# Mutating a nanobody against a Mitsuokella multacida protein

The target was a nucleotidyltransferase domain-containing protein from Mitsuokella multacida, possibly a single domain of it.

Target sequence: MKPKLPFLEGFIQDVKKIYGKDLKRMILFGSYARKEQTVDSDINIFVIVDDRLDSLKKKDNALYDASYELTLSSGVPVHPMAVSKTQFDKWKDVYPLYREVQKDGVVLYDADSRKDV

Starting nanobody, numbered sequentially rather than by an antibody scheme: QVQLVESGGGLVQAGGSLRLSCAASGFTDGIVLTRWYRQAPGKEREWVAAIVISSGTAYYADSVKGRFTISRDNAKNTVYLQMNSLKPEDTAVYYCNVLRRVGRPIYAKYWGQGTQVTVSA

Predicted structure:
Amino acid sequence: MKPKLPFLEGFIQDVKKIYGKDLKRMILFGSYARKEQTVDSDINIFVIVDDRLDSLKKKDNALYDASYELTLSSGVPVHPMAVSKTQFDKWKDVYPLYREVQKDGVVLYDADSRKDV
Amino acid sequence: QVQLVESGGGLVQAGGSLRLSCAASGFTDGIVLTRWYRQAPGKEREWVAAIVISSGTAYYADSVKGRFTISRDNAKNTVYLQMNSLKPEDTAVYYCNVLRRVGRPIYAKYWGQGTQVTVSA
Repeated sequence: MKPKLPFLEGFIQDVKKIYGKDLKRMILFGSYARKEQTVDSDINIFVIVDDRLDSLKKKDNALYDASYELTLSSGVPVHPMAVSKTQFDKWKDVYPLYREVQKDGVVLYDADSRKDV
Repeated sequence: QVQLVESGGGLVQAGGSLRLSCAASGFTDGIVLTRWYRQAPGKEREWVAAIVISSGTAYYADSVKGRFTISRDNAKNTVYLQMNSLKPEDTAVYYCNVLRRVGRPIYAKYWGQGTQVTVSA
């Protein structure tokens, strides 16, 4: 029996507060996105932010604190990874991780689509 | 060195009760959650219950809700699983698992060796 994905809306709203208009996308990736998760699997969330890398790094602790709250309420470790939009666009067809996110990722938030389905 | 030891397993008739213990040593801080899992012969390991160490908030799988209670004694660094109204389908090796925060956002996971629970019809 596979673990169920916990309810993520509170975390999504926290991340929106952290990055404001600079937040472009949040993407679930890894075993939970592929529905291959086990009891020992972690939740991995890719966060694409339209900002400079050094500015982005200053907000990492807030992101990690939000993910910790989700870890407490869900019982599953949650690992966010923030990347700049410029870095993602530059390397999305090169880095294996970025290709995996595009191939198998499940979109949790997209600023441009205006669809939170 | 971190070590988890489960105890309290055994043979019991259907309808009976057992209390499992998960004693942790070498953990002075950083424990976020303690979780119970079980594995029946020929089946995948499944989650049973979890407790948030700081708050005592408890969560249960649907299959055990209302019958099992997870609790903690932080002074003894021990987590308990009280299992009531036991059924033959509860027969399994029961494992405790500790989630420890060792960084930001870095976690370590620790598994016990397991304790056998056998419920006879």

All structures and binding outcomes here were computational predictions, and none was measured.

(1) V52W/Y59L, both in CDR2, was predicted to bind worse than the starting design. Tryptophan kept valine's packing against target L72 and added a hydrogen bond to its backbone, while L59 gave up tyrosine's faint contact with target L72 and S73. Elsewhere, binder V32 left target Y68 and binder Y37 lost a hydrogen bond, which may have outweighed the gains.

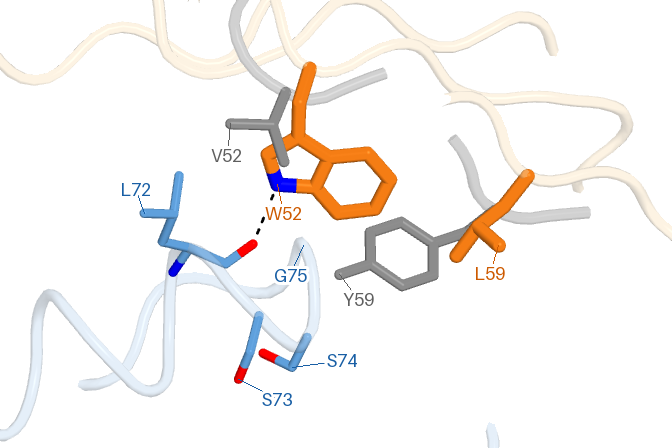
V52W/Y59L near target L72 and S73, with old side chains gray, new ones orange and target residues blue. Only one of the repeated predictions is pictured each time, with dashes for its possible hydrogen bonds; the text counts only contacts that most of the models share.

(2) R35Y/R101F, in CDR1 and CDR3 respectively, scored far below the starting design in the prediction. R35 had hydrogen-bonded to the backbone of target G75, and R101 had lain against target Y68. With rigid rings replacing both flexible, charged side chains, the nanobody could not be placed reliably.

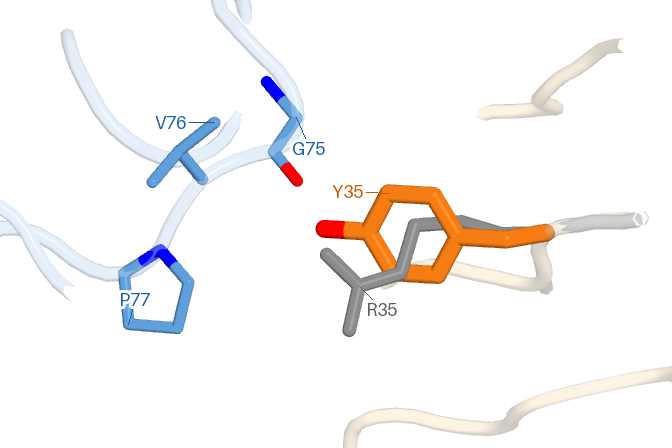
R35Y near target G75 and P77, overlaid on the earlier pose.

(3) P105N, in CDR3, was predicted to bind far better and became the working design. Like proline, asparagine packed against target Y64 and made a main-chain hydrogen bond to target H79, but it added a further hydrogen bond to that histidine. Its amide probably suited the polar groups along this target strand. Framework W47 also gained contact with target M1.

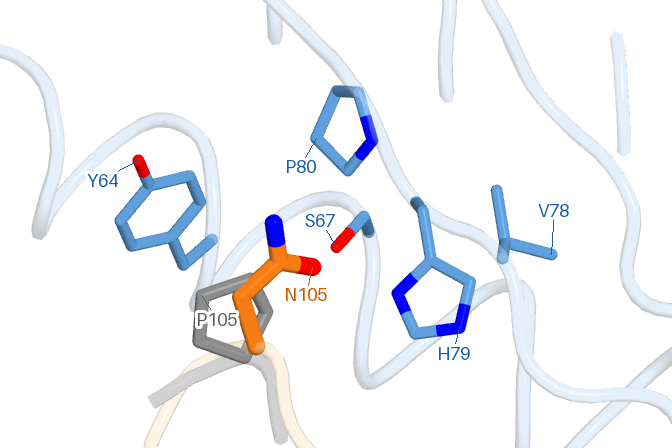
P105N beside target Y64, H79 and P80.

(4) T57S/N105P came out far behind the working design in the prediction. Position 57, in CDR2, made no lasting target contact with either residue. The restored proline packed against target Y64 and P80 but lost the extra hydrogen bond to H79, so the reversion was the likelier cause.

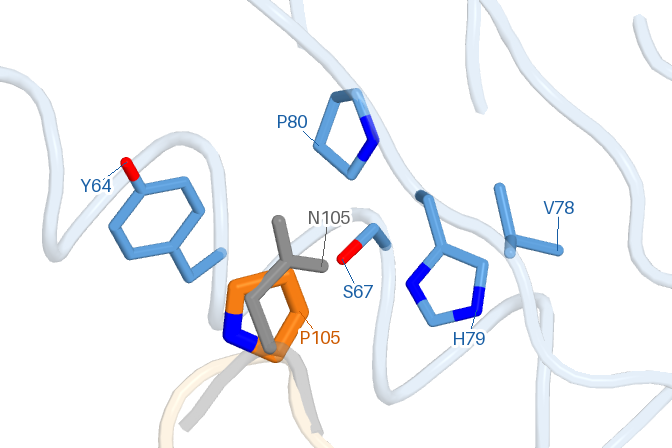
N105P beside target Y64, H79 and P80.

(5) R101M/Y107S, both in CDR3, was predicted to bind much worse and gave no dependable complex. In the working design, R101 paired with target D65 and rested on Y68, while the Y107 ring lay against target Y68, T71, P77 and H79. Methionine could not supply the charge, nor serine the broad surface, and either loss may have mattered.

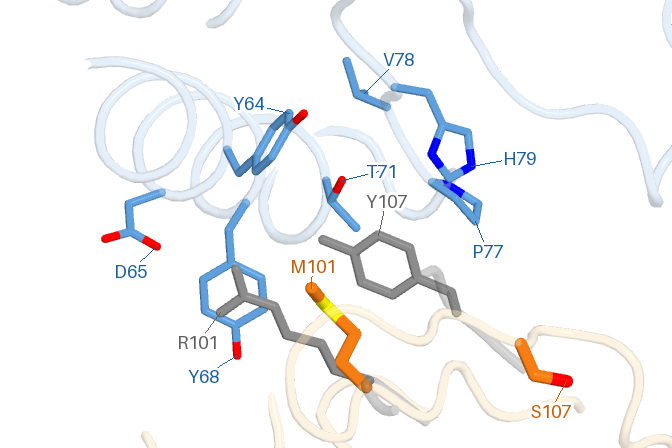
R101M/Y107S near target D65, Y68 and H79, overlaid on the earlier pose.

(6) With R35G/Y59N, the prediction fell far below the working design. Glycine removed the hydrogen bond and packing at target G75. N59 exchanged tyrosine's contact with target S73 for packing and a hydrogen bond to the backbone of L72. The nanobody shifted, gaining some contacts but losing those of its L33, Y37 and W47 with target G75, V39 and M1, respectively.

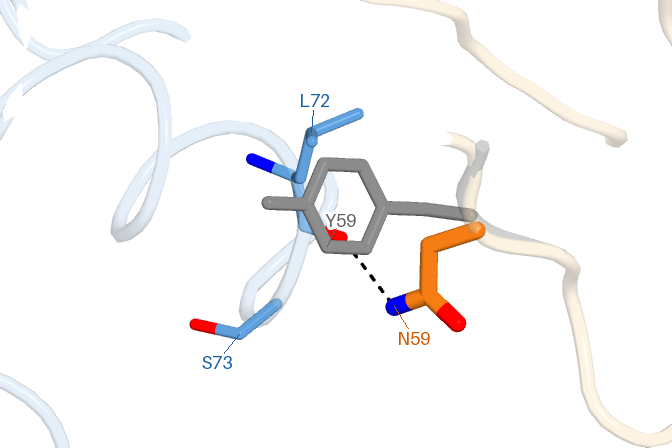
Y59N near target L72 and S73, with the old binder overlaid on the new pose.

(7) Y59F/Y107S/K109D also scored far below the working design, with no reliable predicted pose. It removed the hydroxyl from the tyrosine touching target S73, and the whole ring at 107. K109, in CDR3, had bonded to the backbone of target D40 and formed a salt bridge with D42. Aspartate would probably be repelled there, although its effect was not isolated.

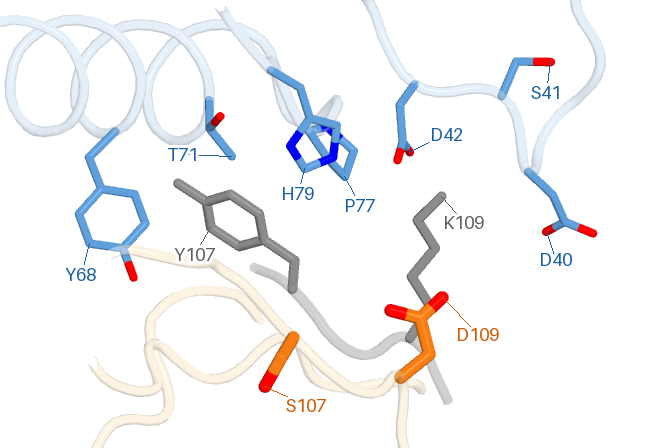
Y107S/K109D near target D40, D42, Y68 and H79.

(8) For L33D/Y59K, predicted binding was far worse, and the binder's position was uncertain. L33, in CDR1, had packed against target T71, L72 and G75, and Y59 against S73. Both mutations brought charge to an uncharged patch, plausibly at the cost of shedding water without finding an ionic partner.

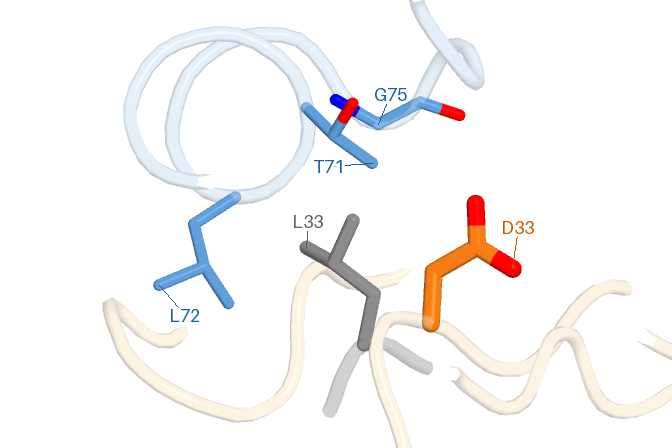
L33D near target T71, L72 and G75.

(9) Y59S alone came out far behind in the prediction. Serine traded the contact with target S73 for packing and a hydrogen bond to the backbone of L72. The pose moved much as in variant 6: binder L33 left target G75, R35 lost its bond there, and Y37 left target V39. The new bond apparently did not compensate for this displacement.

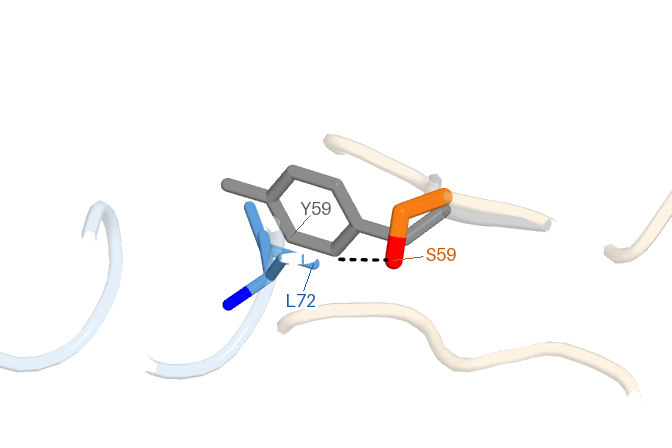
Y59S near target L72, with the old binder overlaid on the new pose.

(10) L33P/Y59G was predicted to bind far worse. Proline kept none of leucine's contacts, and glycine only grazed target L72. The pose shifted, breaking the salt bridge from binder R104 to target D65 and the hydrogen bond from framework W111 to target D40. Lost packing or altered loop shapes could have been responsible.

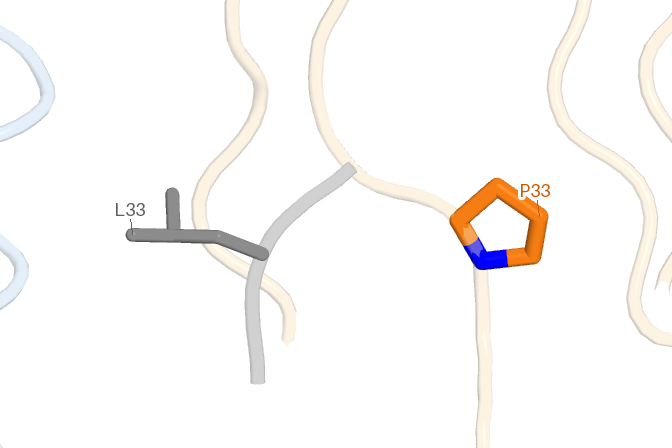
L33P with the old binder overlaid on the new pose, and no target residue near enough to draw.

(11) D29F/Y59N/R104K came out ahead in the prediction and became the working design. In CDR3, K104 kept arginine's salt bridge with target D65 and its packing on Y64, but no longer touched N61. Neither F29, in CDR1, nor N59 made steady target contact, showing that tyrosine at 59 was dispensable in this combination. Binder W111 gained packing against target D40, but the contacts did not clearly explain the improvement.

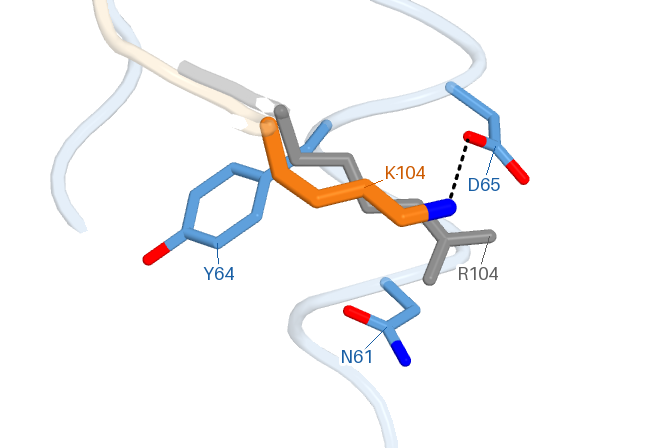
R104K near target N61, Y64 and D65.

(12) R35Q/L99I was predicted to bind better still and was carried forward. Glutamine preserved the hydrogen bond to the backbone of target G75 and also packed against it, so this bond needed no positive charge. I99, in CDR3, sat on target P77 as leucine had. Framework E44 gained contact with target M1, while binder L33 lost target T71 and L72. Neither mutation could be credited alone.

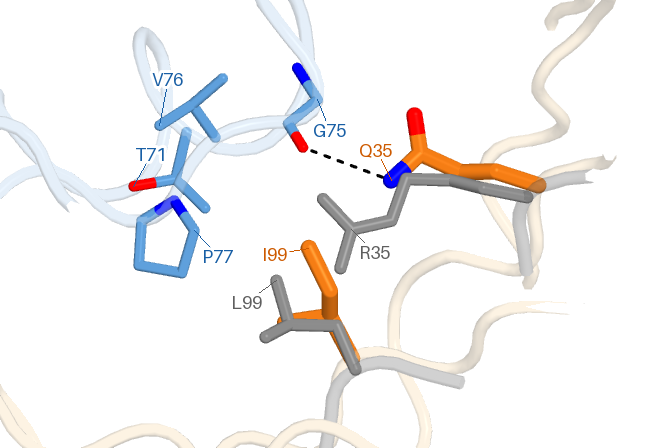
R35Q/L99I near target G75 and P77.

(13) T34V/I99L/N105P scored far below the new working design in the prediction. Position 34, in CDR1, stayed clear of the target, and L99 still met target P77. N105 had by then been hydrogen-bonded to the backbone of target P80, and proline replaced that bond with packing. As in variant 4, loss of the amide seemed the main cost.

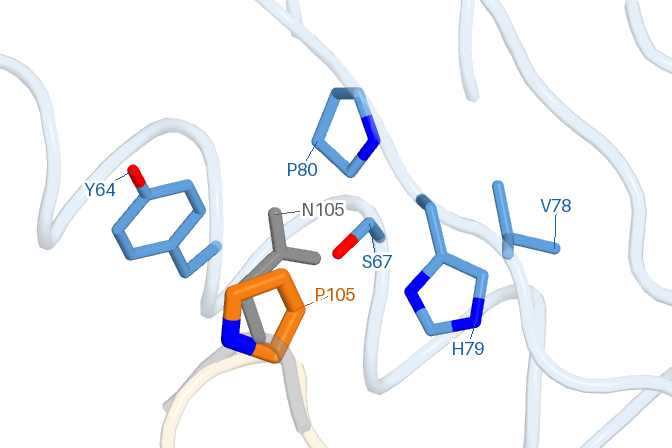
N105P near target Y64, H79 and P80.

(14) N105L by itself was predicted to bind far worse, and no trustworthy pose emerged. Leucine is close to asparagine in size, but its side chain cannot form hydrogen bonds. This supported the inference that the site beside target H79 and P80 rewarded a polar group over hydrophobic filling.

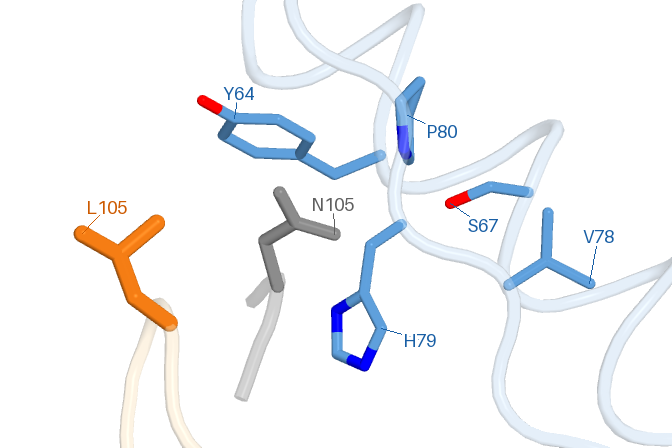
N105L near target H79 and P80, overlaid on the earlier pose.

(15) V32I, in CDR1, came out about level in the prediction and was not retained. Isoleucine packed against target Y68 and L72 just as valine had. Binder L33 regained target T71 and L72, while Y107 lost target Y68, suggesting that the extra carbon merely redistributed the packing.

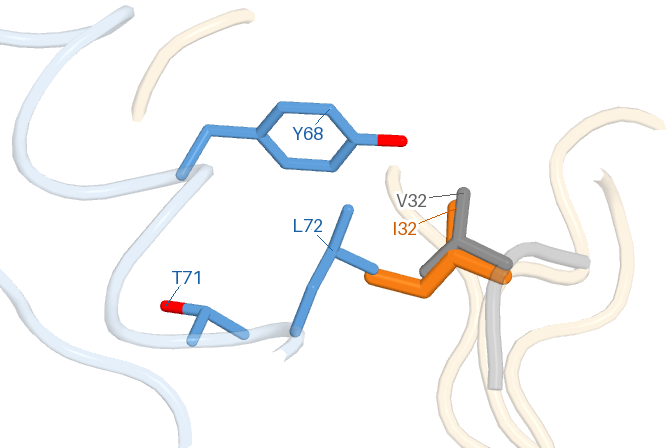
V32I near target Y68, T71 and L72.

(16) I99W/K104Y fell far behind in the prediction, without a reliable complex. Tryptophan may have been too bulky for isoleucine's place against target P77. Tyrosine, being uncharged, could not reproduce lysine's salt bridge with target D65.

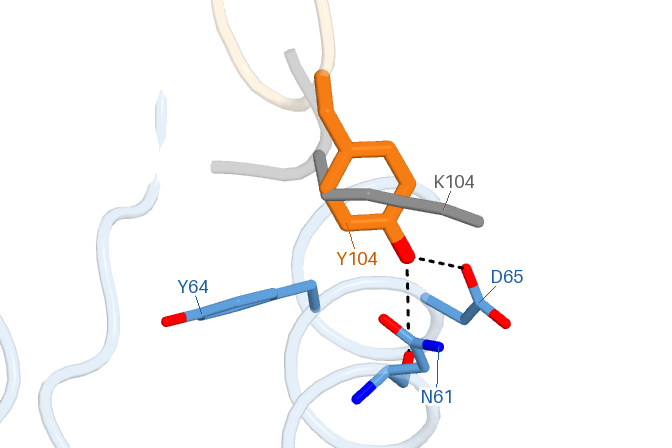
K104Y near target N61, Y64 and D65.

(17) V32Y/V52N/I99T was predicted to bind much worse. Y32 lost valine's contacts with target Y68 and L72, N52 only brushed L72, and T99 stayed on P77. Binder R101 took over the salt bridge with target D65 from K104, and N105 and Y107 gained hydrogen bonds. These apparently could not replace the aliphatic packing on the target helix.

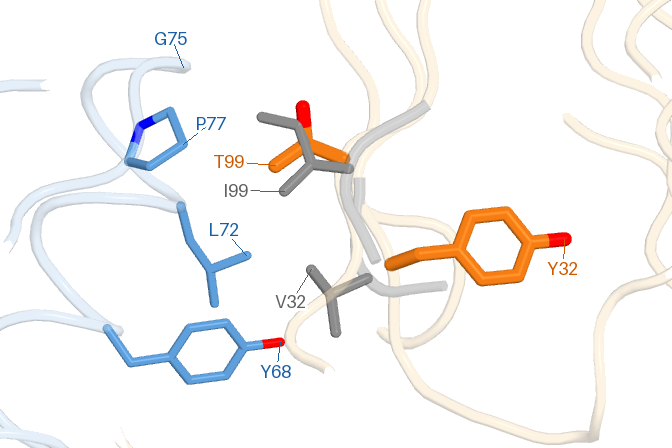
V32Y/I99T near target Y68, L72 and P77.

(18) Q35N/K104L/Y107I scored far below the working design in the prediction and adopted a different pose. The shorter N35 lost target G75. L104, unable to pair with target D65, lay against K57 and D60, while I107 touched Y64 instead of the tyrosine's former partners. With several anchors changed together, the blame could not be apportioned.

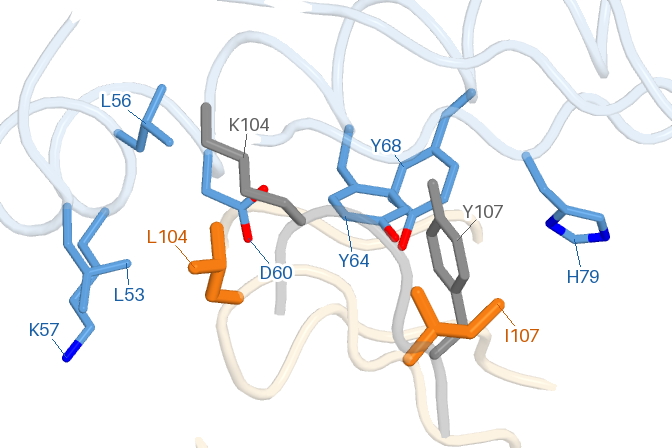
K104L/Y107I near target K57, D60 and Y64, with the old binder overlaid on the new pose.

(19) L33N/R101Y/N105Y was predicted to bind far worse and could not be positioned with confidence. It put a polar residue where leucine had met target G75, and removed the arginine lying on target Y68. It also replaced the small amide bonded to target P80 with a large ring, which may have crowded that strand.

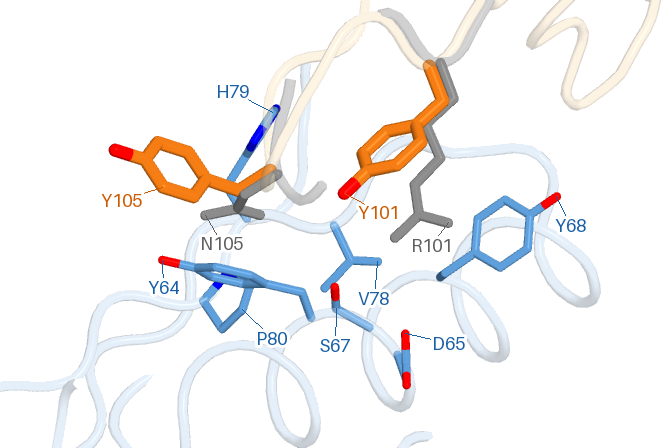
R101Y/N105Y near target Y68, H79 and P80.

The best design overall was variant 12, carrying D29F/R35Q/Y59N/L99I/R104K/P105N. It had a confidently modelled interface and was predicted to bind far better than the starting nanobody.

Final sequence: QVQLVESGGGLVQAGGSLRLSCAASGFTFGIVLTQWYRQAPGKEREWVAAIVISSGTANYADSVKGRFTISRDNAKNTVYLQMNSLKPEDTAVYYCNVIRRVGKNIYAKYWGQGTQVTVSA

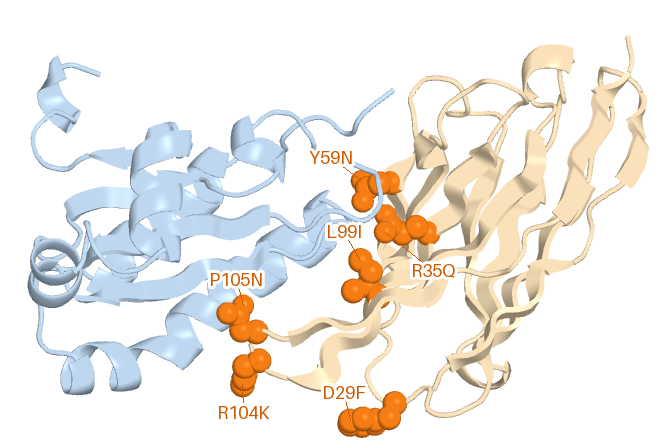
The final complex, with the target pale blue, the binder pale orange and side chains differing from the start as orange spheres.

Against this target, the predictions favored an interface carried largely by CDR3. The clearest preference was for asparagine at binder position 105, hydrogen-bonding at target H79 and P80. The best designs also kept tyrosine at 107 across target Y68, T71, P77 and H79, arginine at 101 on Y68, and positive charges at 104 and 109 facing target D65 and D42.

Around this core, the predictions favored modest aliphatic residues: valine or isoleucine at 32 and valine at 52 against target Y68 or L72, leucine at 33 against G75, and isoleucine or leucine at 99 against P77. Position 35 appeared to need a long hydrogen-bond donor, glutamine or arginine, to reach the G75 backbone. Framework Y37, E44 and W111 completed the interface at target M1, K2, V39 and D40.

The predictions argued against proline or leucine at 105, and against serine at 59, where a new bond to target L72 came with a displaced pose. Removing the ring at 107, losing the positive charges in CDR3, or placing bulky or polar residues at the aliphatic sites also fared poorly, although those changes were tested only in combination.